A protein surface that mixes exposed carboxylates with small nonpolar patches poses a double problem. A binder must cover the nonpolar atoms closely, yet any acid it takes out of water needs a polar partner in return. The site considered here is such a surface, formed by loops and a short helical stretch of a phosphotyrosine protein phosphatase I domain-containing protein from Corynebacterium. All structures are predicted, and the verdicts on binding are computed from their interfaces rather than measured.

Target sequence: MSEVLFVSSSNMGLSRVLEGLLRQAAPGLTVLSAGISIDDDDRGLDEDARRALCEVGARCDGDPHQLTPSLADSADVVIVVGKIDVSDYIAPDVETERWEYDDPADRGIYGYSRYAELRDFFTLRVNTLAERFAA

Starting design, a 78-residue minibinder: SLEEEIARLERKLEKVLEAIEERGGEFAAKLEEASGDEEERREIEERAEFVRGHLLFARERLRRKLAEAREALRRARQ

Predicted starting complex, target first:
């Protein structure tokens, strides 16, 4: 079974939105996410991110997870979201892709509206990734 | 094909070997720049050990996969 790992900073928002979207699009795929700078006190999922997922019938349960080399090594592809530096955690033989974006927060768009824009912006890429692993 | 898999594994192993050299040099330079800051040097040393450890693990994983693929190819040609 193929495995995709999304990586972000906190693992409370965008990487969780992408995890939920891909899991919905490709139910036979193992989809995980992690962060490089998680807060040990963080639990669950950003409520605005959860709302954005719920609107399209998706979900992402559980708590944030710290990225480790073992987690990255198990993935068939690691998707690094944004411009974060993951080089301490991901060996160069691991297939990686970087998904950059313009943050709606830079235009004064926050909360649910921010996640809805990011969800919509990434939907085509998520679906393309899902098709890449379809049997 | 097994030949394509072997070639792919060989390219991956090369990348890991290069990273071991490159990251080692990077951390050595950072340690020189942190002269006189004991806490910073300790943090750099911890990062260096962490990074080197998992790269060496990746090297061994790839060597094992490569040996297995080469064995499988040898058996397929008998």

The binder presents two helices. The first lies against the target's P92 and D93 and reaches S87 and D88, while the second runs across P69, D73, D88, Y89, A91 and D93. Mutations are always in the binder, and each variant is made from, and compared with, the running best, initially the starting design.

The first variant carries F50->I, in the second helix, where the phenylalanine rests against the target's P69 and Y89. The mutation is predicted to weaken binding sharply, and the complex can no longer be modelled with confidence. Proline and tyrosine rings both pair well with a flat aromatic face, which the shorter, branched isoleucine probably cannot replace.

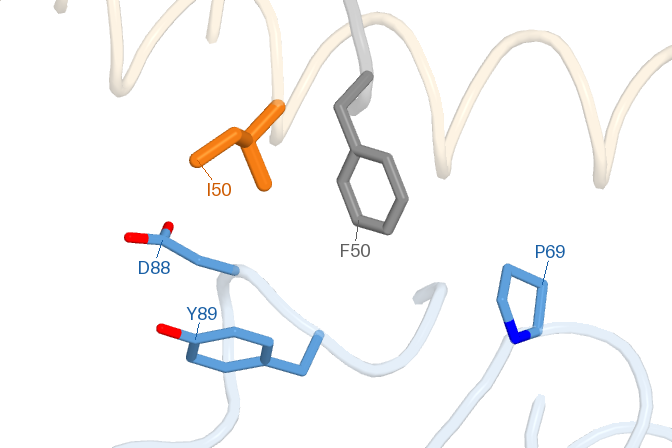
Close-up of F50->I, with the old side chain in gray, the new one in orange and the target's P69, D88 and Y89 in blue. Here and below, any dashes link polar atoms that lie close in one sampled model; the text goes by what most predictions agree on, which may be fewer bonds.

F50->W changes the same ring, together with A58->Q at an alanine that only grazes the target's A91 and D93. The pair ranks far lower, with no reliable binding geometry. Both side chains grow, so crowding is plausible, but either could be responsible.

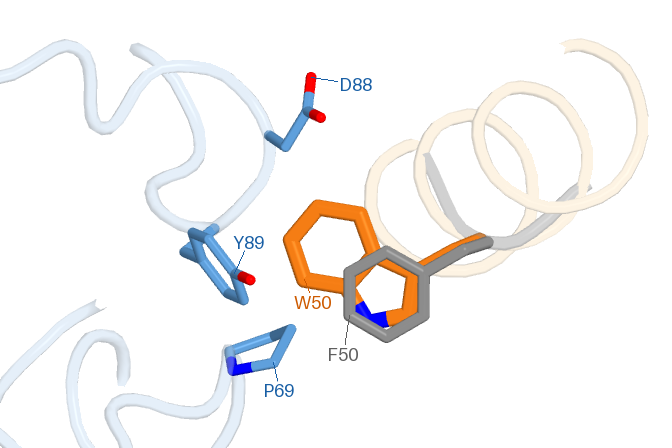
F50->W laid onto the earlier design's pose, beside the target's P69, D88 and Y89.

In the first helix, K15->I and A19->R replace two residues that lie against the target's P92. The result is a large predicted loss, and the binder's placement becomes uncertain. Arginine may be too bulky where alanine fitted, or the branched isoleucine may sit poorly in the helix.

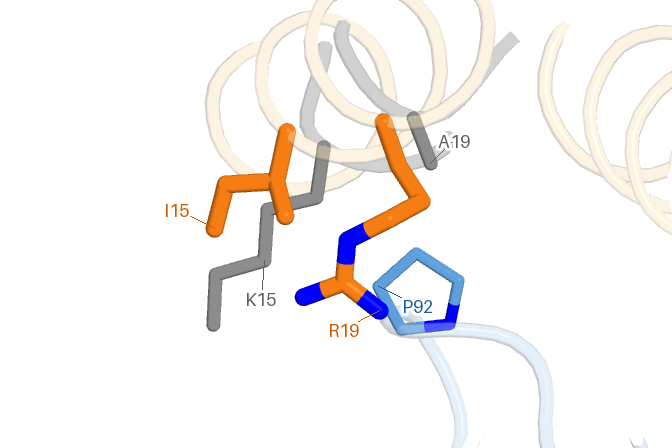
K15->I and A19->R near the target's P92.

F50->L, at the contact with the target's P69 and Y89, is combined with L55->E, whose leucine touches the target's A91. Together they are predicted to diminish binding greatly, and no trustworthy complex emerges. Losing the aromatic face and bringing a carboxylate toward an acidic loop are both plausible costs.

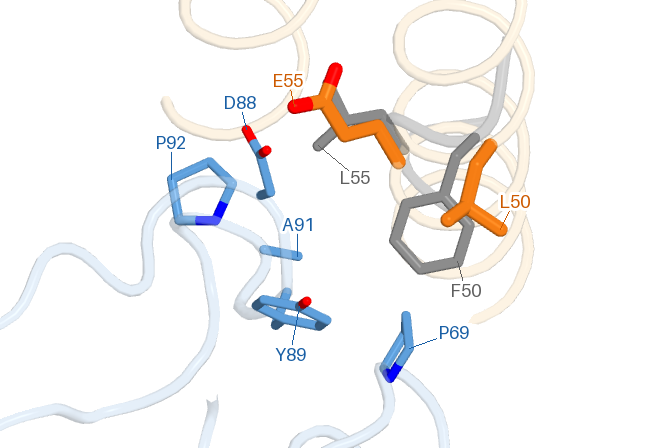
F50->L and L55->E laid onto the earlier design's pose, with the target's P69, D88, Y89, A91 and P92.

K15->L alters a contact with the target's P92, while R61->H replaces a second-helix arginine that forms salt bridges with the target's D73 and D93. This variant is expected to hurt binding, and its pose is unresolved. Histidine is shorter and mostly neutral, so it is unlikely to satisfy both acids, although the leucine's share is unknown.

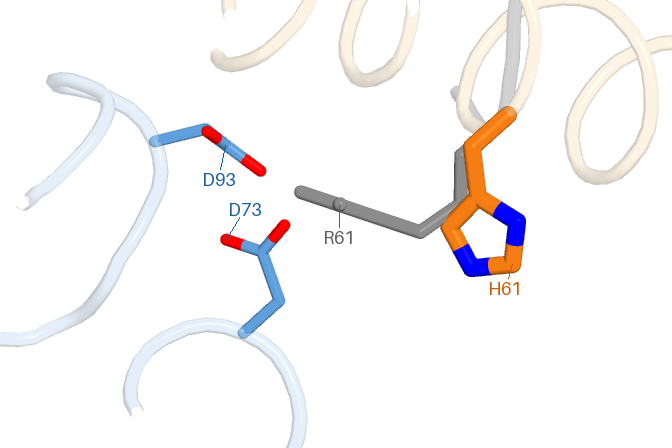
R61->H with the target's D73 and D93.

H54->M acts in the middle of the second helix, where histidine contacts the target's P69, D88 and A91 and hydrogen-bonds to the backbone of D88. It is predicted to strengthen binding and becomes the running best. Methionine keeps those neighbors and also reaches the target's Y89 and I90. The hydrogen bond disappears, and the binder's K15 and L55 draw back from P92 and A91. A flexible, nonpolar chain apparently fills this space well enough to outweigh those losses.

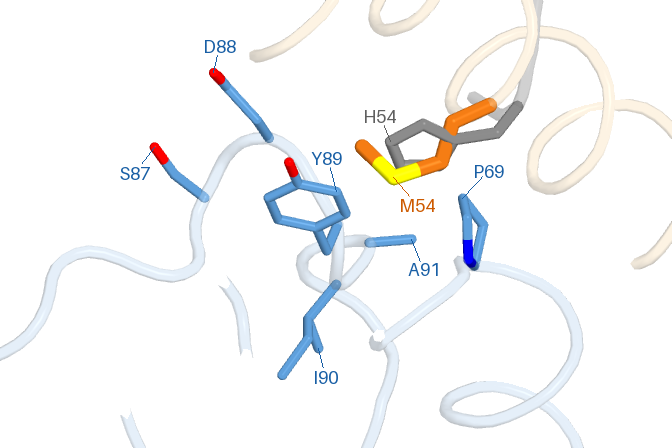
H54->M among the target's P69, D88, Y89, I90 and A91.

On this background, F50->W is paired with V51->R, changing the ring on the target's P69 and Y89 and the valine against its D88. The variant ranks far lower and has no dependable docking arrangement. Arginine could in principle pair with D88, and tryptophan has now appeared in two large losses, so suspicion falls on the larger ring without being confirmed.

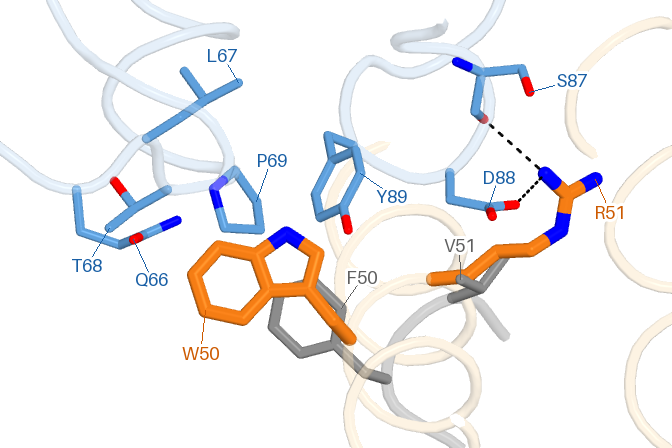
F50->W and V51->R with target residues including P69, D88 and Y89.

F27->A in the first helix and F57->Y in the second replace phenylalanines that merely brush the target's D88 and D73, respectively. The outcome is a predicted loss. A27 makes no lasting target contact, Y57 still only skims D73, and the binder's R61 settles against that acid. These small shifts do not explain the result, though removing the F27 ring might loosen the binder's own packing.

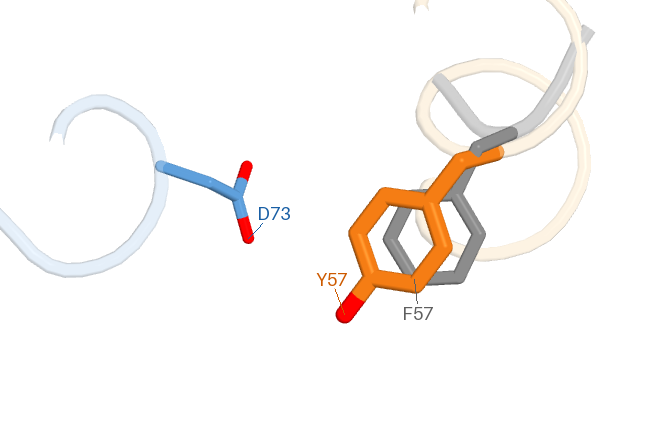
F57->Y beside the target's D73.

V16->K and R23->Q both lie in the first helix. The valine covers the target's P92 and D93, while the arginine hydrogen-bonds to its S87 and forms a salt bridge with D88. The combination is expected to hurt binding badly, and the model settles on no clear pose. Lysine puts a charge into a nonpolar contact and glutamine gives up an ion pair, so either may contribute.

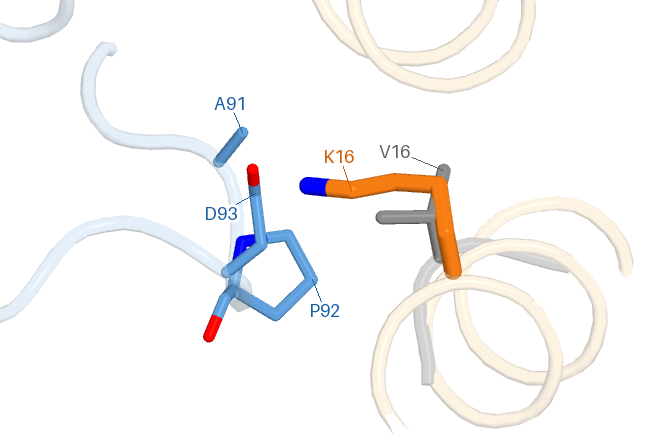
V16->K laid onto the earlier design's pose, near the target's A91, P92 and D93.

L62->Y changes a second-helix leucine that leans on the target's D93. This single mutation is predicted to weaken binding severely, leaving the binder's position in doubt. Tyrosine could offer the aspartate a hydrogen bond, but its long, rigid ring probably does not fit the space that leucine occupies.

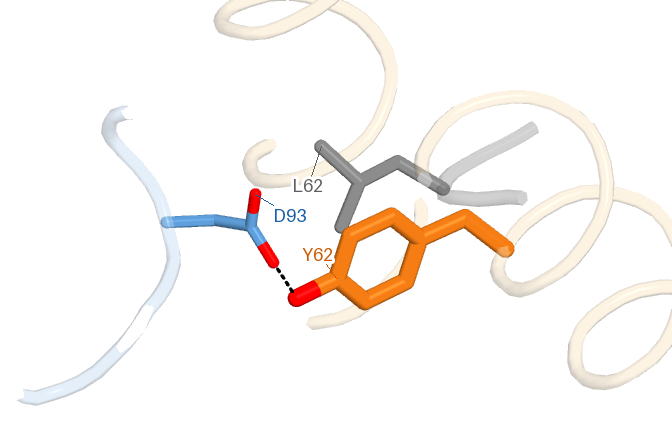
L62->Y next to the target's D93.

M54->F replaces the methionine nestled among the target's P69 and D88 through A91, and R61->Y replaces the arginine bridging its D73 and D93. A large predicted loss follows, without a credible model of the complex. The salt bridges are necessarily forfeited, and a stiff ring may be unable to follow methionine's path. The two effects cannot be separated.

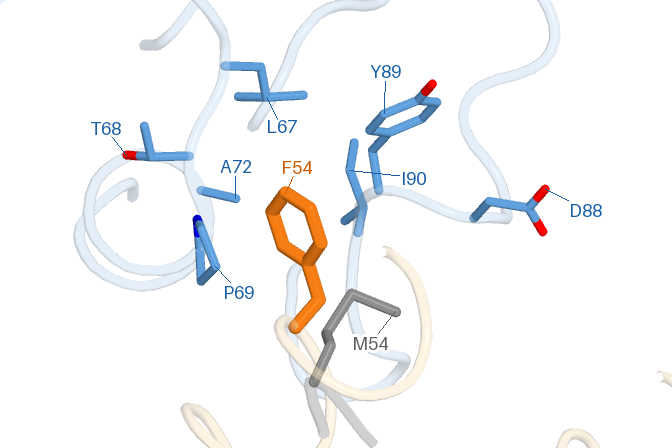
M54->F with target residues including P69, A72, Y89 and I90.

K15->L returns, at a lysine now only glancing off the target's P92, alongside S35->A in a binder loop with no persistent target contact. The pair is predicted to boost binding and is carried forward. L15 sits against P92, the binder's L55 regains the target's A91, and A35 remains out of contact. Leucine on proline is the more direct explanation, though the loop mutation may contribute. The result also points to R61->H as the likelier cause of the earlier loss involving L15.

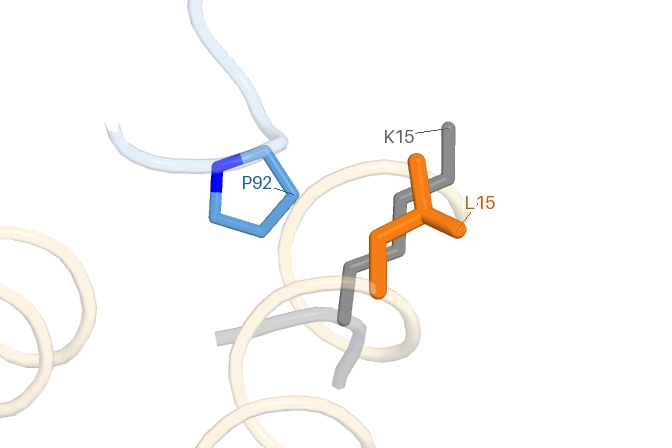
K15->L with the target's P92.

G25->E changes a first-helix glycine that has no stable contact with the target, and V51->K changes the valine resting on the target's D88. This variant ranks higher and becomes the running best. K51 keeps the packing against D88 and adds a salt bridge, while E25 stays clear of the target.

The surrounding contacts reorganize. The binder's K30 pairs with D88, F27 closes against it and R47 meets the target's Y89, whereas A19 leaves P92 and R23 loses its bonds to D88 and the S87 backbone. Lysine likely suits this spot because it offers both a hydrocarbon stem and a countercharge, but replacing glycine may also steady the helix.

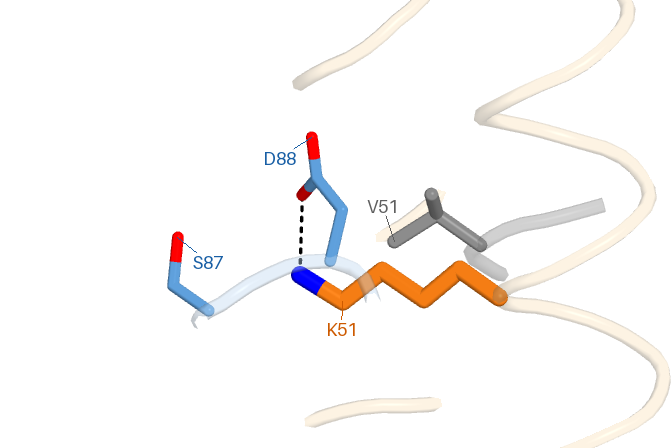
V51->K beside the target's S87 and D88.

V16->F and M54->Y replace the valine on the target's P92 and D93 and the methionine on its P69, Y89, I90 and A91. They are predicted to diminish binding steeply, and no convincing pose is found. Aromatic rings at two closely packed positions may hold the helices off the surface, though neither is tested alone.

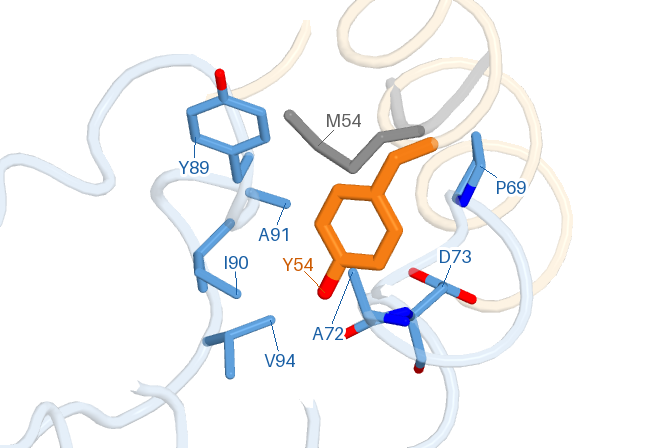
M54->Y laid onto the earlier design's pose, with target residues including P69, Y89, I90 and A91.

F57->E alters a ring that, in the running best, now lies across the target's P69, S70 and D73. The mutation is expected to hurt greatly, and the modelled interface becomes unreliable. Glutamate removes nonpolar cover from the proline and places a negative charge near D73, both likely penalties.

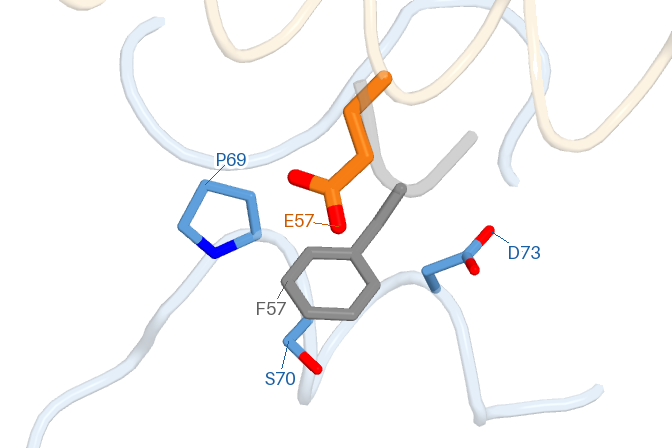
F57->E with the target's P69, S70 and D73.

R47->Y replaces a second-helix arginine that pairs with the target's D88 and touches Y89. It comes with F50->Y, at a ring now surrounded by the target's L67, T68, P69, A72 and Y89. The variant ranks far lower, and its binding mode is undetermined. A salt bridge is sacrificed, and the added hydroxyl at position 50 may find neither room nor a partner.

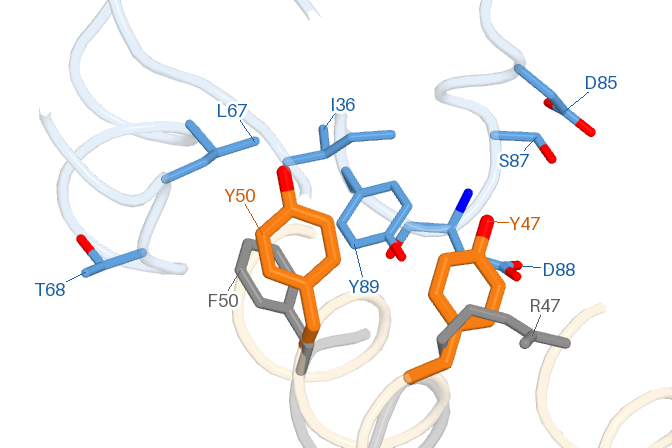
F50->Y and R47->Y laid onto the earlier design's pose, with target residues including L67, T68, D88 and Y89.

The best design overall carries K15->L, G25->E, S35->A, V51->K and H54->M. It ranks far higher than the start, and its interface is predicted with confidence.

Final design: SLEEEIARLERKLELVLEAIEERGEEFAAKLEEAAGDEEERREIEERAEFKRGMLLFARERLRRKLAEAREALRRARQ

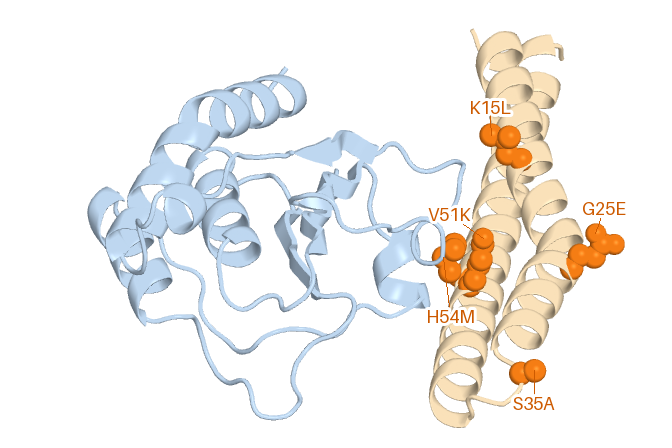
The final complex, with the target in pale blue, the binder in pale orange and the side chains that differ from the start as orange spheres.

On this target, the predictions favor a closely fitted nonpolar center flanked by positive charge. The binder's F50, M54 and F57 surround the target's P69, with F50 and M54 also meeting Y89. Phenylalanine is preferred at 50 and 57, and flexible methionine at 54. Around the target's P92 and D93, the models favor modest aliphatic side chains, namely V16, L62 and probably L15, although the last is not a firm contact in the final complex.

The target's acids are best served by long basic side chains: the binder's K30, R47 and K51 at D88, and R61 between D73 and D93. The binder's E26 remains near D88, a possible repulsion left untested. The predictions argue against acids facing this surface, against giving up the arginines at 47 and 61, and against bulkier rings in snug positions. That advice is firmest for the mutations tried alone, F50->I, F57->E and L62->Y, and more tentative wherever two mutations share an outcome.